# Reshaping a minibinder for Trafficking protein particle complex subunit 2-like protein

The starting design is an 87-residue helical minibinder that rests its first, second and fourth helices against Trafficking protein particle complex subunit 2-like protein from Mucoromycota.

Target sequence: MANINISCIAIIGKQNNPLYIKNFSPSHPDLKYHYIAHTSCDVMEERASMKAQDMYLGVLFSMEDLSVYGYMTNTKIKFITVLTVPDVIIKDLDMKNIFRRIHSAYVNHASNPFYEIDSQKMIKSKKFEQEIDAIGRGRAHEGGNRNSQIAPAP

Starting design: SKLKEIFNDLLTDDMLKSLVKALVSLFGGDDEEFVEEMFKIFRKNLDDIDFDDDDDDDDIEDVFQKFRKVFRKLKDEIKKAIRKKSQ

The two are predicted to dock like this:
């Protein structure tokens, strides 16, 4: 499986407000990714009107050494993943799996009984941040036992 | 102004042209001469944005909203132009 070099993960609320933006690349400033997130919202809304059945929107645009991918839920939450352009072809399934992990992390956070539904505030959950960090650094749940709370093996 | 300097560093011609190419491609176009035309319009409209010559109470979010307004207008113009060509 090709290494996917994620430079940024962004989550944008229904009102096109940023909920979370994480920069994984030291070669680009945070402000650049905020700019990318803002422009991506308009492209995603237009793309979604063309692909009514699929949350995964594919490549939104490319700039410099970056490729920007989009995913929009039925509730209009927008997920953006920015990759550094790789030498190898990125498969749609790999990108869909990345977005499904991000979506799952968001849903787990939004299911917290102390989370305000439709909140415009940035997400500040340690568990959520750790999952996004694992996704962005290419760390899968290999072996399925990353959780130290798992009961001892027989 | 400081805000204009920041956005000039981010809004390179290369980056703006890439955004225009993305918009043209979004609507099914691939005409490089048309991309160059739309880029020049985009650059001019961005340069005309009033970033406040004085050190007024501008925040970065207000600047992004002004940029998005220009970007959305360009998107609509590109969409119209490409749909006319394809008819």
């Amino acid at each position: 499986m090709a290494n996917i070099n994620i430079s940024c993960i962004a989550i944008i609320g229904k009102q096109n407000n940023p909920l979370y933006i994480k920069n994984f690349s030291p070669s680009h400033p945070d402000l650049k990714y905020h700019y990318i997130a803002h422009t991506s919202c308009d492209v995603m809304e237009e793309r979604a009107s063309m692909k009514a059945q699929d949350m995964y929107l594919g490549v939104l645009f490319s700039m410099e050494d970056l490729s920007v991918y989009g995913y929009m839920t039925n509730t209009k939450i927008k997920f953006i993943t920015v990759l550094t352009v790789p030498d190898v072809i990125i498969k749609d399934l790999d990108m869909k799996n990345i977005f499904r992990r991000i979506h799952s992390a968001y849903v787990n956070h939004a299911s917290n009984p102390f989370y305000e539904i439709d909140s415009q505030k940035m997400i500040k959950s340690k568990k959520f941040e750790q999952e996004i960090d694992a996704i962005g650094r290419g760390r899968a749940h290999e072996g399925g036992n990353r959780n130290s709370q798992i009961a001892p093996a027989p | 102004s400081k805000l204009k300097e920041i956005f000039n560093d981010l809004l390179t011609d290369d980056m703006l042209k890439s955004l225009v190419k993305a918009l043209v491609s979004l609507f099914g176009g691939d005409d490089e001469e048309f991309v160059e035309e739309m880029f020049k319009i985009f650059r001019k409209n961005l340069d005309d944005i009033d970033f406040d010559d004085d050190d007024d109470d501008d925040d970065i979010e207000d600047v992004f909203q002004k940029f998005r307004k220009v970007f959305r207008k360009l998107k609509d113009e590109i969409k119209k132009a490409i749909r006319k060509k394809s008819q």

The binder's nonpolar side chains gather around L31 and Y35 on a target helix and reach across to the target's F61 and M63. Farther along that helix, the target's acidic D42 and E46 form salt bridges with the binder's fourth helix.

Each design makes one or more swaps in the reference, the best design so far. All structures here, and all gains, losses and neutral effects, are computational estimates rather than measurements.

## Design 1

In the binder's fourth helix, R68 forms a salt bridge with target D42, and R72 lies against the same aspartate. What follows from R to F at position 68 and R to N at position 72?

Prediction: The calculation strongly disfavors the pair and cannot place the binder reliably. Removing positive charge beside D42 is a plausible cause, though neither swap is isolated. The reference stays.

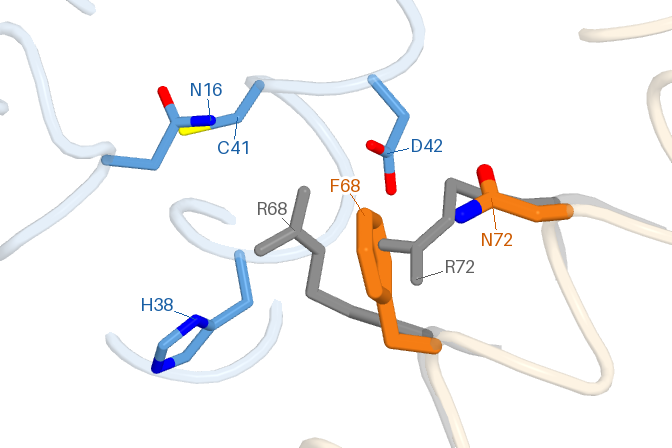
R to F at position 68 and R to N at position 72, overlaid on the earlier pose, with old side chains gray, new ones orange and target N16, H38, C41 and D42 blue. Here and below, any dashes link polar atoms that lie close in one sampled model; the text counts only contacts that most of the models share.

## Design 2

Binder F64, on the fourth helix, nestles among target L31, H34, Y35 and H38. How does F to D at position 64 fare?

Prediction: Predicted binding is weaker, and the swap is dropped. Aspartate keeps only Y35, and binder R68 loses its bridge to target D42. A short, charged group probably suits this largely nonpolar site poorly.

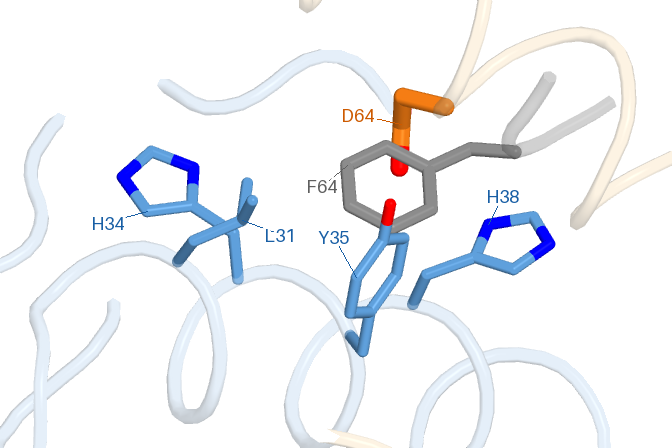
F to D at position 64, with target L31, H34, Y35 and H38.

## Design 3

Binder E5, on the first helix, has no lasting contact with the target. What does E to K at position 5 do?

Prediction: Predicted binding is essentially unchanged, so the reference stands. Some contacts shift elsewhere, but lysine also stays clear of the target, which likely explains why reversing the charge matters little.

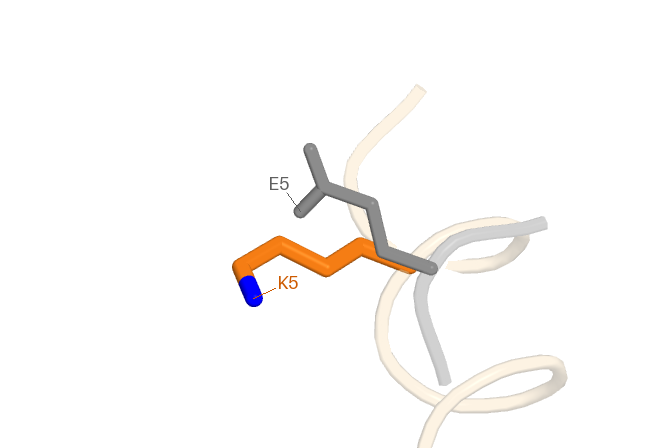
E to K at position 5, with no target residue near enough to draw.

## Design 4

Binder I6, on the first helix, grazes target L31, while binder E61, on the fourth, grazes target H38. What comes of I to V at position 6 and E to L at position 61?

Prediction: Predicted affinity holds about level, and neither swap is kept. Valine still brushes L31, and leucine finds no steady partner. Both positions seem peripheral here.

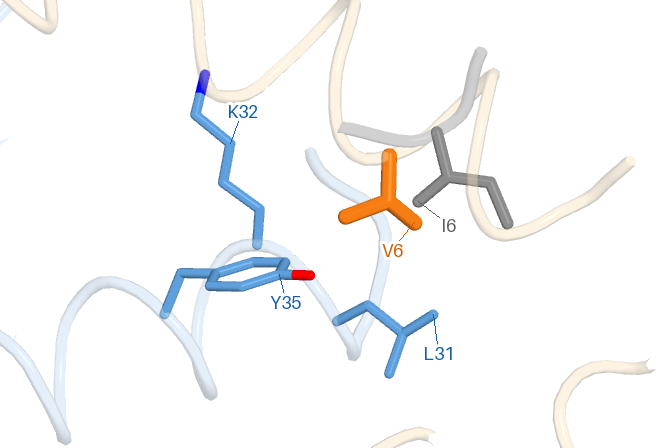
I to V at position 6, with the old binder overlaid on the new pose beside target L31, K32 and Y35.

## Design 5

Binder L11, in a loop, touches target Y35, and binder F64 meets target L31, H34, Y35 and H38. What happens with L to E at position 11 and F to M at position 64?

Prediction: The calculation shows no clear preference, so the reference remains. Glutamate lets go of Y35, while methionine keeps all of phenylalanine's partners. A flexible nonpolar chain appears able to replace the ring, though the swaps could offset each other.

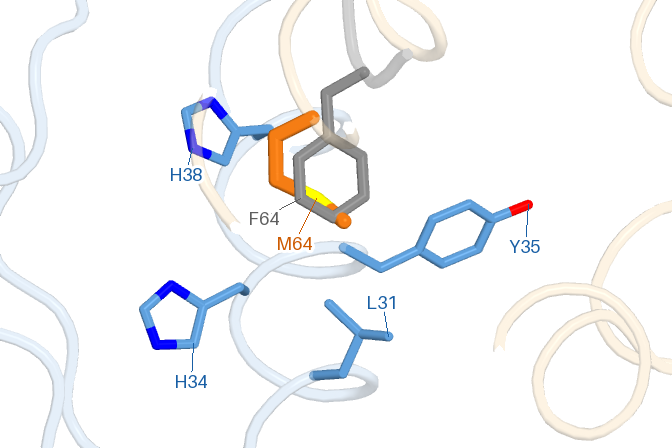
F to M at position 64, with target L31, H34, Y35 and H38.

## Design 6

Binder E61 only skims target H38. What is the effect of E to N at position 61?

Prediction: Predicted binding stays much the same, and glutamate is retained. The shorter, neutral asparagine makes no persistent contact, suggesting that this position contributes little in the present reference.

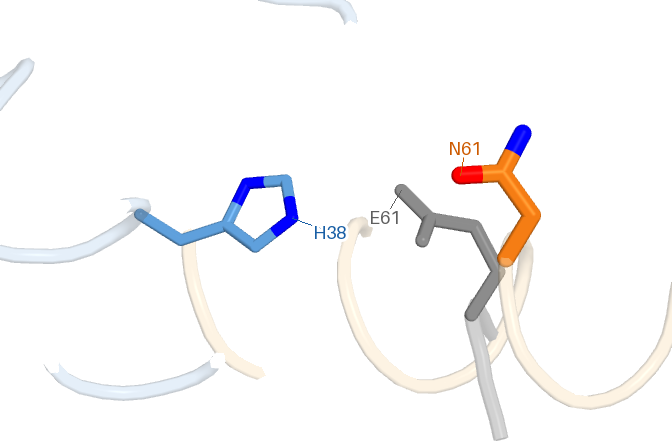
E to N at position 61, with target H38.

## Design 7

Binder F7, on the first helix, leans on target Y35. How does the complex respond to F to L at position 7?

Prediction: The swap is roughly neutral in the calculation and is not adopted. Leucine has no steady hold on the target, while binder R68 picks up target N16. Other binder residues surround Y35, perhaps making this ring dispensable.

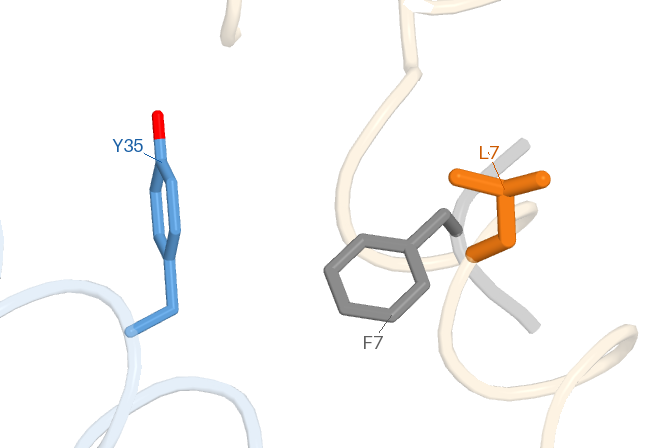
F to L at position 7, with target Y35.

## Design 8

Binder F64 sets its ring among target L31, H34, Y35 and H38. What results from F to L at position 64?

Prediction: Predicted affinity rises, and this design becomes the reference. Leucine keeps the same neighbors, and binder L10 gains contact with target P29. A compact, branched, nonpolar chain may fit more comfortably than the ring, although the contacts alone do not establish why.

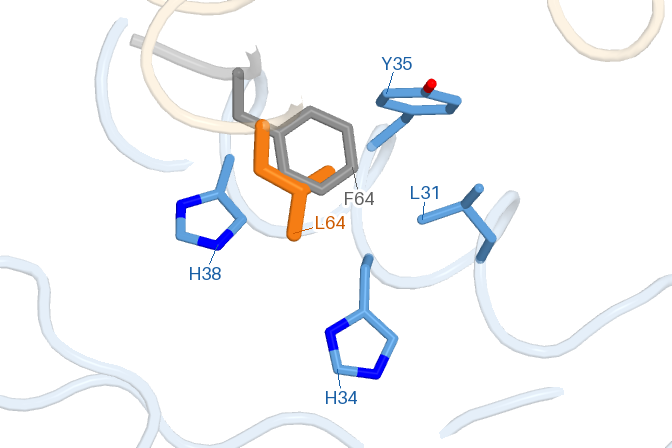
F to L at position 64, with target L31, H34, Y35 and H38.

## Design 9

Binder D47, on the third helix, has no regular target partner. What does D to N at position 47 do?

Prediction: Predicted binding is about the same, leaving the reference in place. Asparagine does not engage the target either, so this charge probably has little bearing on the interface.

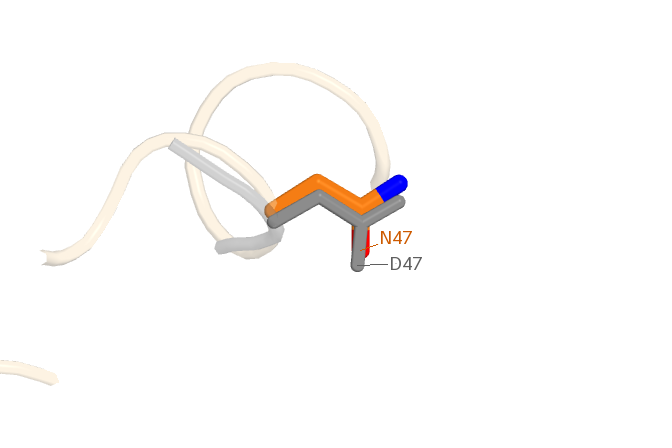
D to N at position 47, with no target residue near enough to draw.

## Design 10

Binder F7 touches target Y35, and binder L26, on the second helix, lies against target V43, E46 and R47. What follows from F to R at position 7 and L to W at position 26?

Prediction: The pair leaves predicted affinity about where it is and is set aside. Arginine still meets Y35, while tryptophan keeps R47 and trades V43 and E46 for target M50. Binder D76 also comes near the like-charged target E46. Gains and losses may cancel.

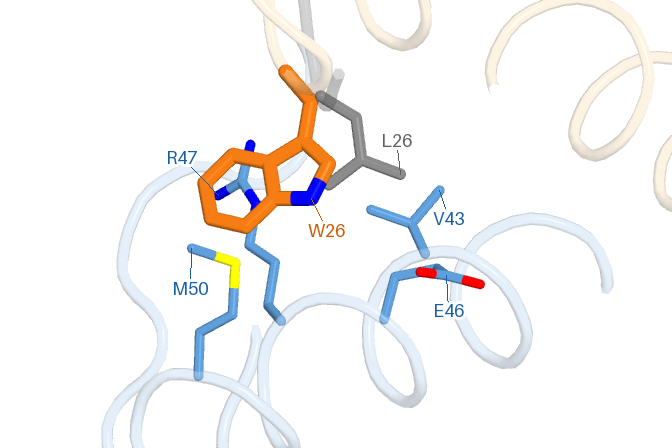
L to W at position 26, with target V43, E46, R47 and M50.

## Design 11

Binder Q65, on the fourth helix, makes glancing contact with target H38. How does Q to F at position 65 fare?

Prediction: The calculation neither favors nor disfavors the swap, so glutamine stays. The ring settles against no target residue, and added nonpolar surface presumably offers little without a partner.

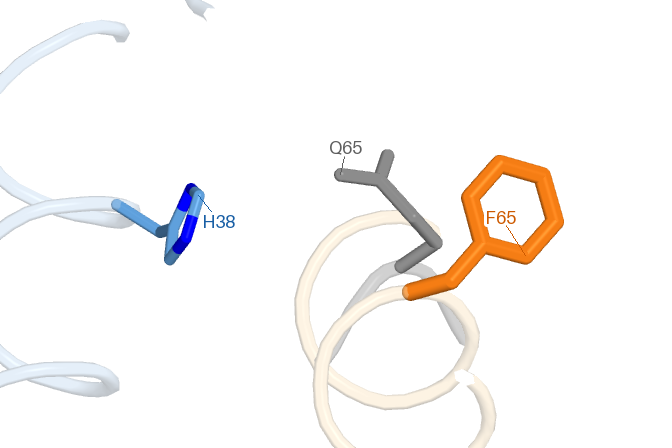
Q to F at position 65, with target H38.

## Design 12

Binder L64 contacts target L31, H34, Y35 and H38. What happens with L to Y at position 64?

Prediction: The swap is predicted to destabilize the complex, and leucine remains. Tyrosine loses H38 but keeps the other neighbors. Its bulk and polar hydroxyl may both be drawbacks, consistent with leucine outperforming phenylalanine and with aspartate faring poorly.

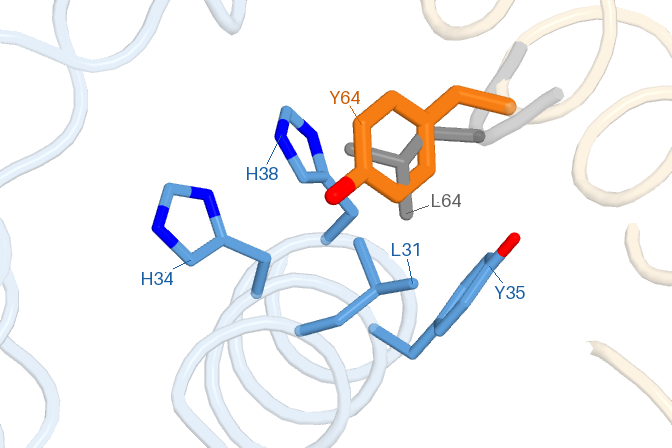
L to Y at position 64, with target L31, H34, Y35 and H38.

## Design 13

Binder F27, on the second helix, rests against target E46 and M50. What is the effect of F to N at position 27?

Prediction: Predicted binding is sharply reduced, and the swap is discarded. No dependable arrangement of the complex emerges. A small polar amide probably cannot replace the broad ring against methionine and the carbon chain of glutamate.

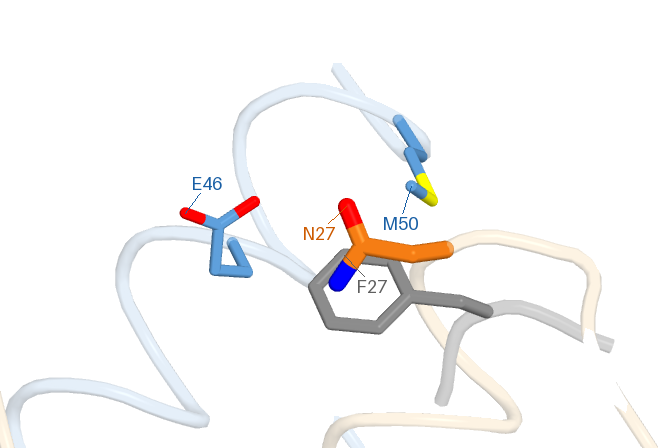
F to N at position 27, with target E46 and M50.

## Design 14

Binder L19, on the second helix, meets target F61 and M63, while binder F67, on the fourth, meets target Y35 and T39. What comes of L to Y at position 19 and F to Y at position 67?

Prediction: Predicted affinity falls steeply, and the reference holds. The binder's placement is too uncertain to assign new contacts. Crowding or a buried hydroxyl could be responsible, but this design cannot separate the swaps.

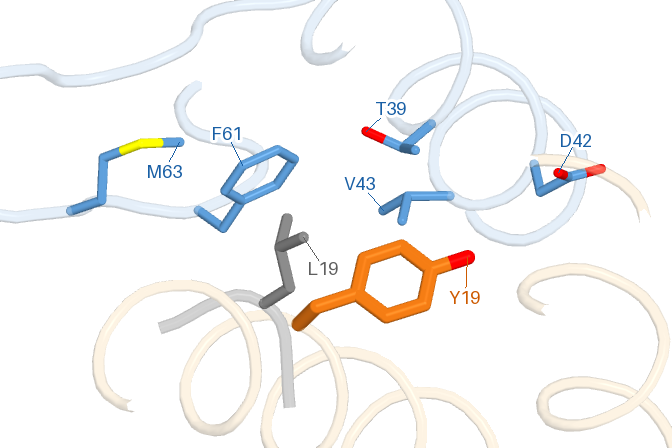
L to Y at position 19, with target T39, D42, V43, F61 and M63.

## Design 15

Binder I60, early in the fourth helix, touches target L31. What does I to P at position 60 do?

Prediction: The calculation favors the swap, making this design the reference. Proline has no steady target contact, and binder L64 loses target L31 and H34, so the contacts do not explain the gain. Proline is often tolerated near the start of a helix and might steady the backbone here.

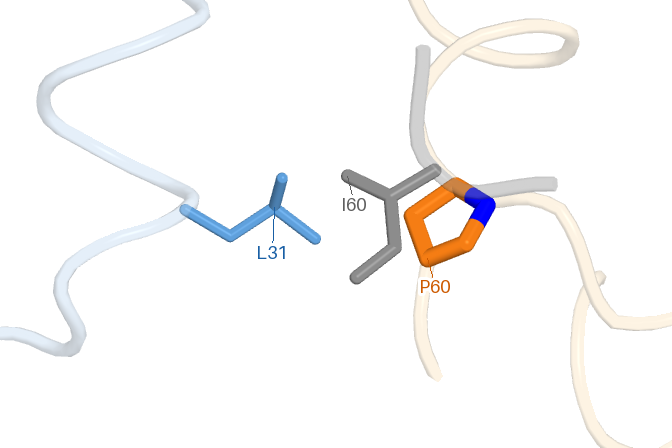
I to P at position 60, with target L31.

## Design 16

Binder D14, on the second helix, sits near the like-charged target E64, and binder F67 touches target Y35 and T39. What results from D to Y at position 14 and F to Y at position 67?

Prediction: Predicted binding is stronger, and both swaps enter the reference. Binder Y14 lies against target M63 and E64. Binder Y67 gives up T39 but keeps Y35, adding a backbone hydrogen bond with it. Elsewhere, binder E61 hydrogen-bonds to target H38, binder L64 regains target H34, and binder F7 shifts from target Y35 to L31.

Relief of charge repulsion and the new hydrogen bonds may all help, but neither swap can be credited alone. Since Y67 is accommodated here, Y19 becomes the likelier culprit in design 14, though the backgrounds differ.

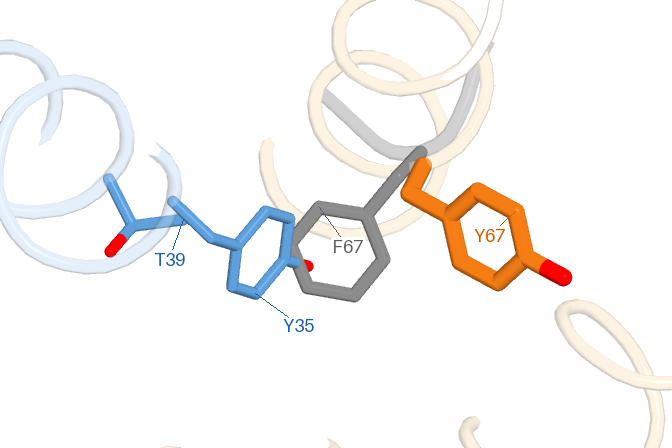
F to Y at position 67, with target Y35 and T39.

## Design 17

Binder R68 lies along target H38 and forms a salt bridge with target D42. How does R to Q at position 68 fare?

Prediction: Predicted binding is reduced, so arginine stays. Glutamine keeps H38 but loses the bridge. Binder Y67 also loses its hydrogen bond to target Y35, although binder M15 gains contact there. The positive charge probably matters, in keeping with design 1.

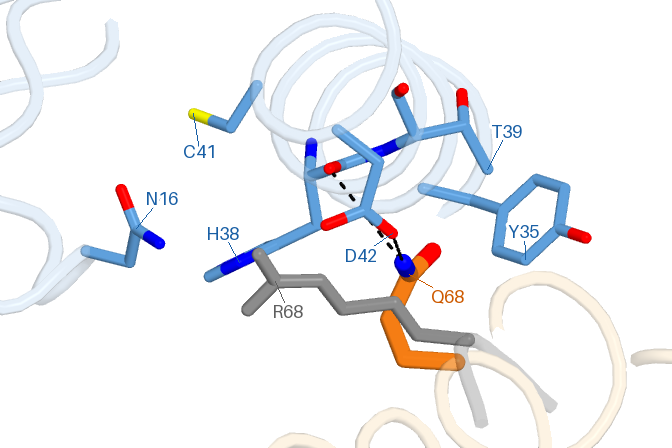
R to Q at position 68, with target N16, Y35, H38, T39, C41 and D42.

## What the predictions favor

Design 16 is the best overall, with far stronger predicted binding than the start. It carries F to L at position 64, I to P at position 60, D to Y at position 14 and F to Y at position 67.

Final design: SKLKEIFNDLLTDYMLKSLVKALVSLFGGDDEEFVEEMFKIFRKNLDDIDFDDDDDDDDPEDVLQKYRKVFRKLKDEIKKAIRKKSQ

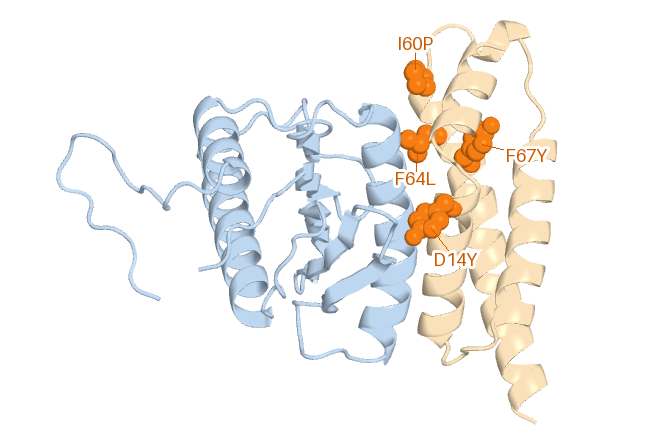
The whole final complex, with the target pale blue, the binder pale orange and side chains that differ from the start as orange spheres.

The predictions favor largely nonpolar coverage of the target helix around Y35. At binder position 64, leucine does best of the residues tried, and methionine appears tolerated. Tyrosines at binder positions 14 and 67 are favored as a pair, the first meeting target M63 and E64 and the second target Y35. Proline is favored at binder position 60, for uncertain reasons.

The modelled interface continues with binder L19 against target F61 and binder F27 against target E46 and M50, suggesting a moderate nonpolar side chain at the first and a large one at the second. Binder F71 spans target T39, D42, V43 and F61, though no swap tests it. The target's acidic patch appears to want positive partners, most clearly binder R68 for D42. Binder K75 and K79 bridge to target E46 but are likewise untested.

The calculations argue against aspartate or tyrosine at binder position 64, a small polar residue at 27, loss of the positive charge at 68 and, less certainly, tyrosine at 19. The swaps tried at the fringe of the interface or beyond it, at binder positions 5, 6, 47, 61 and 65, bring no clear predicted benefit.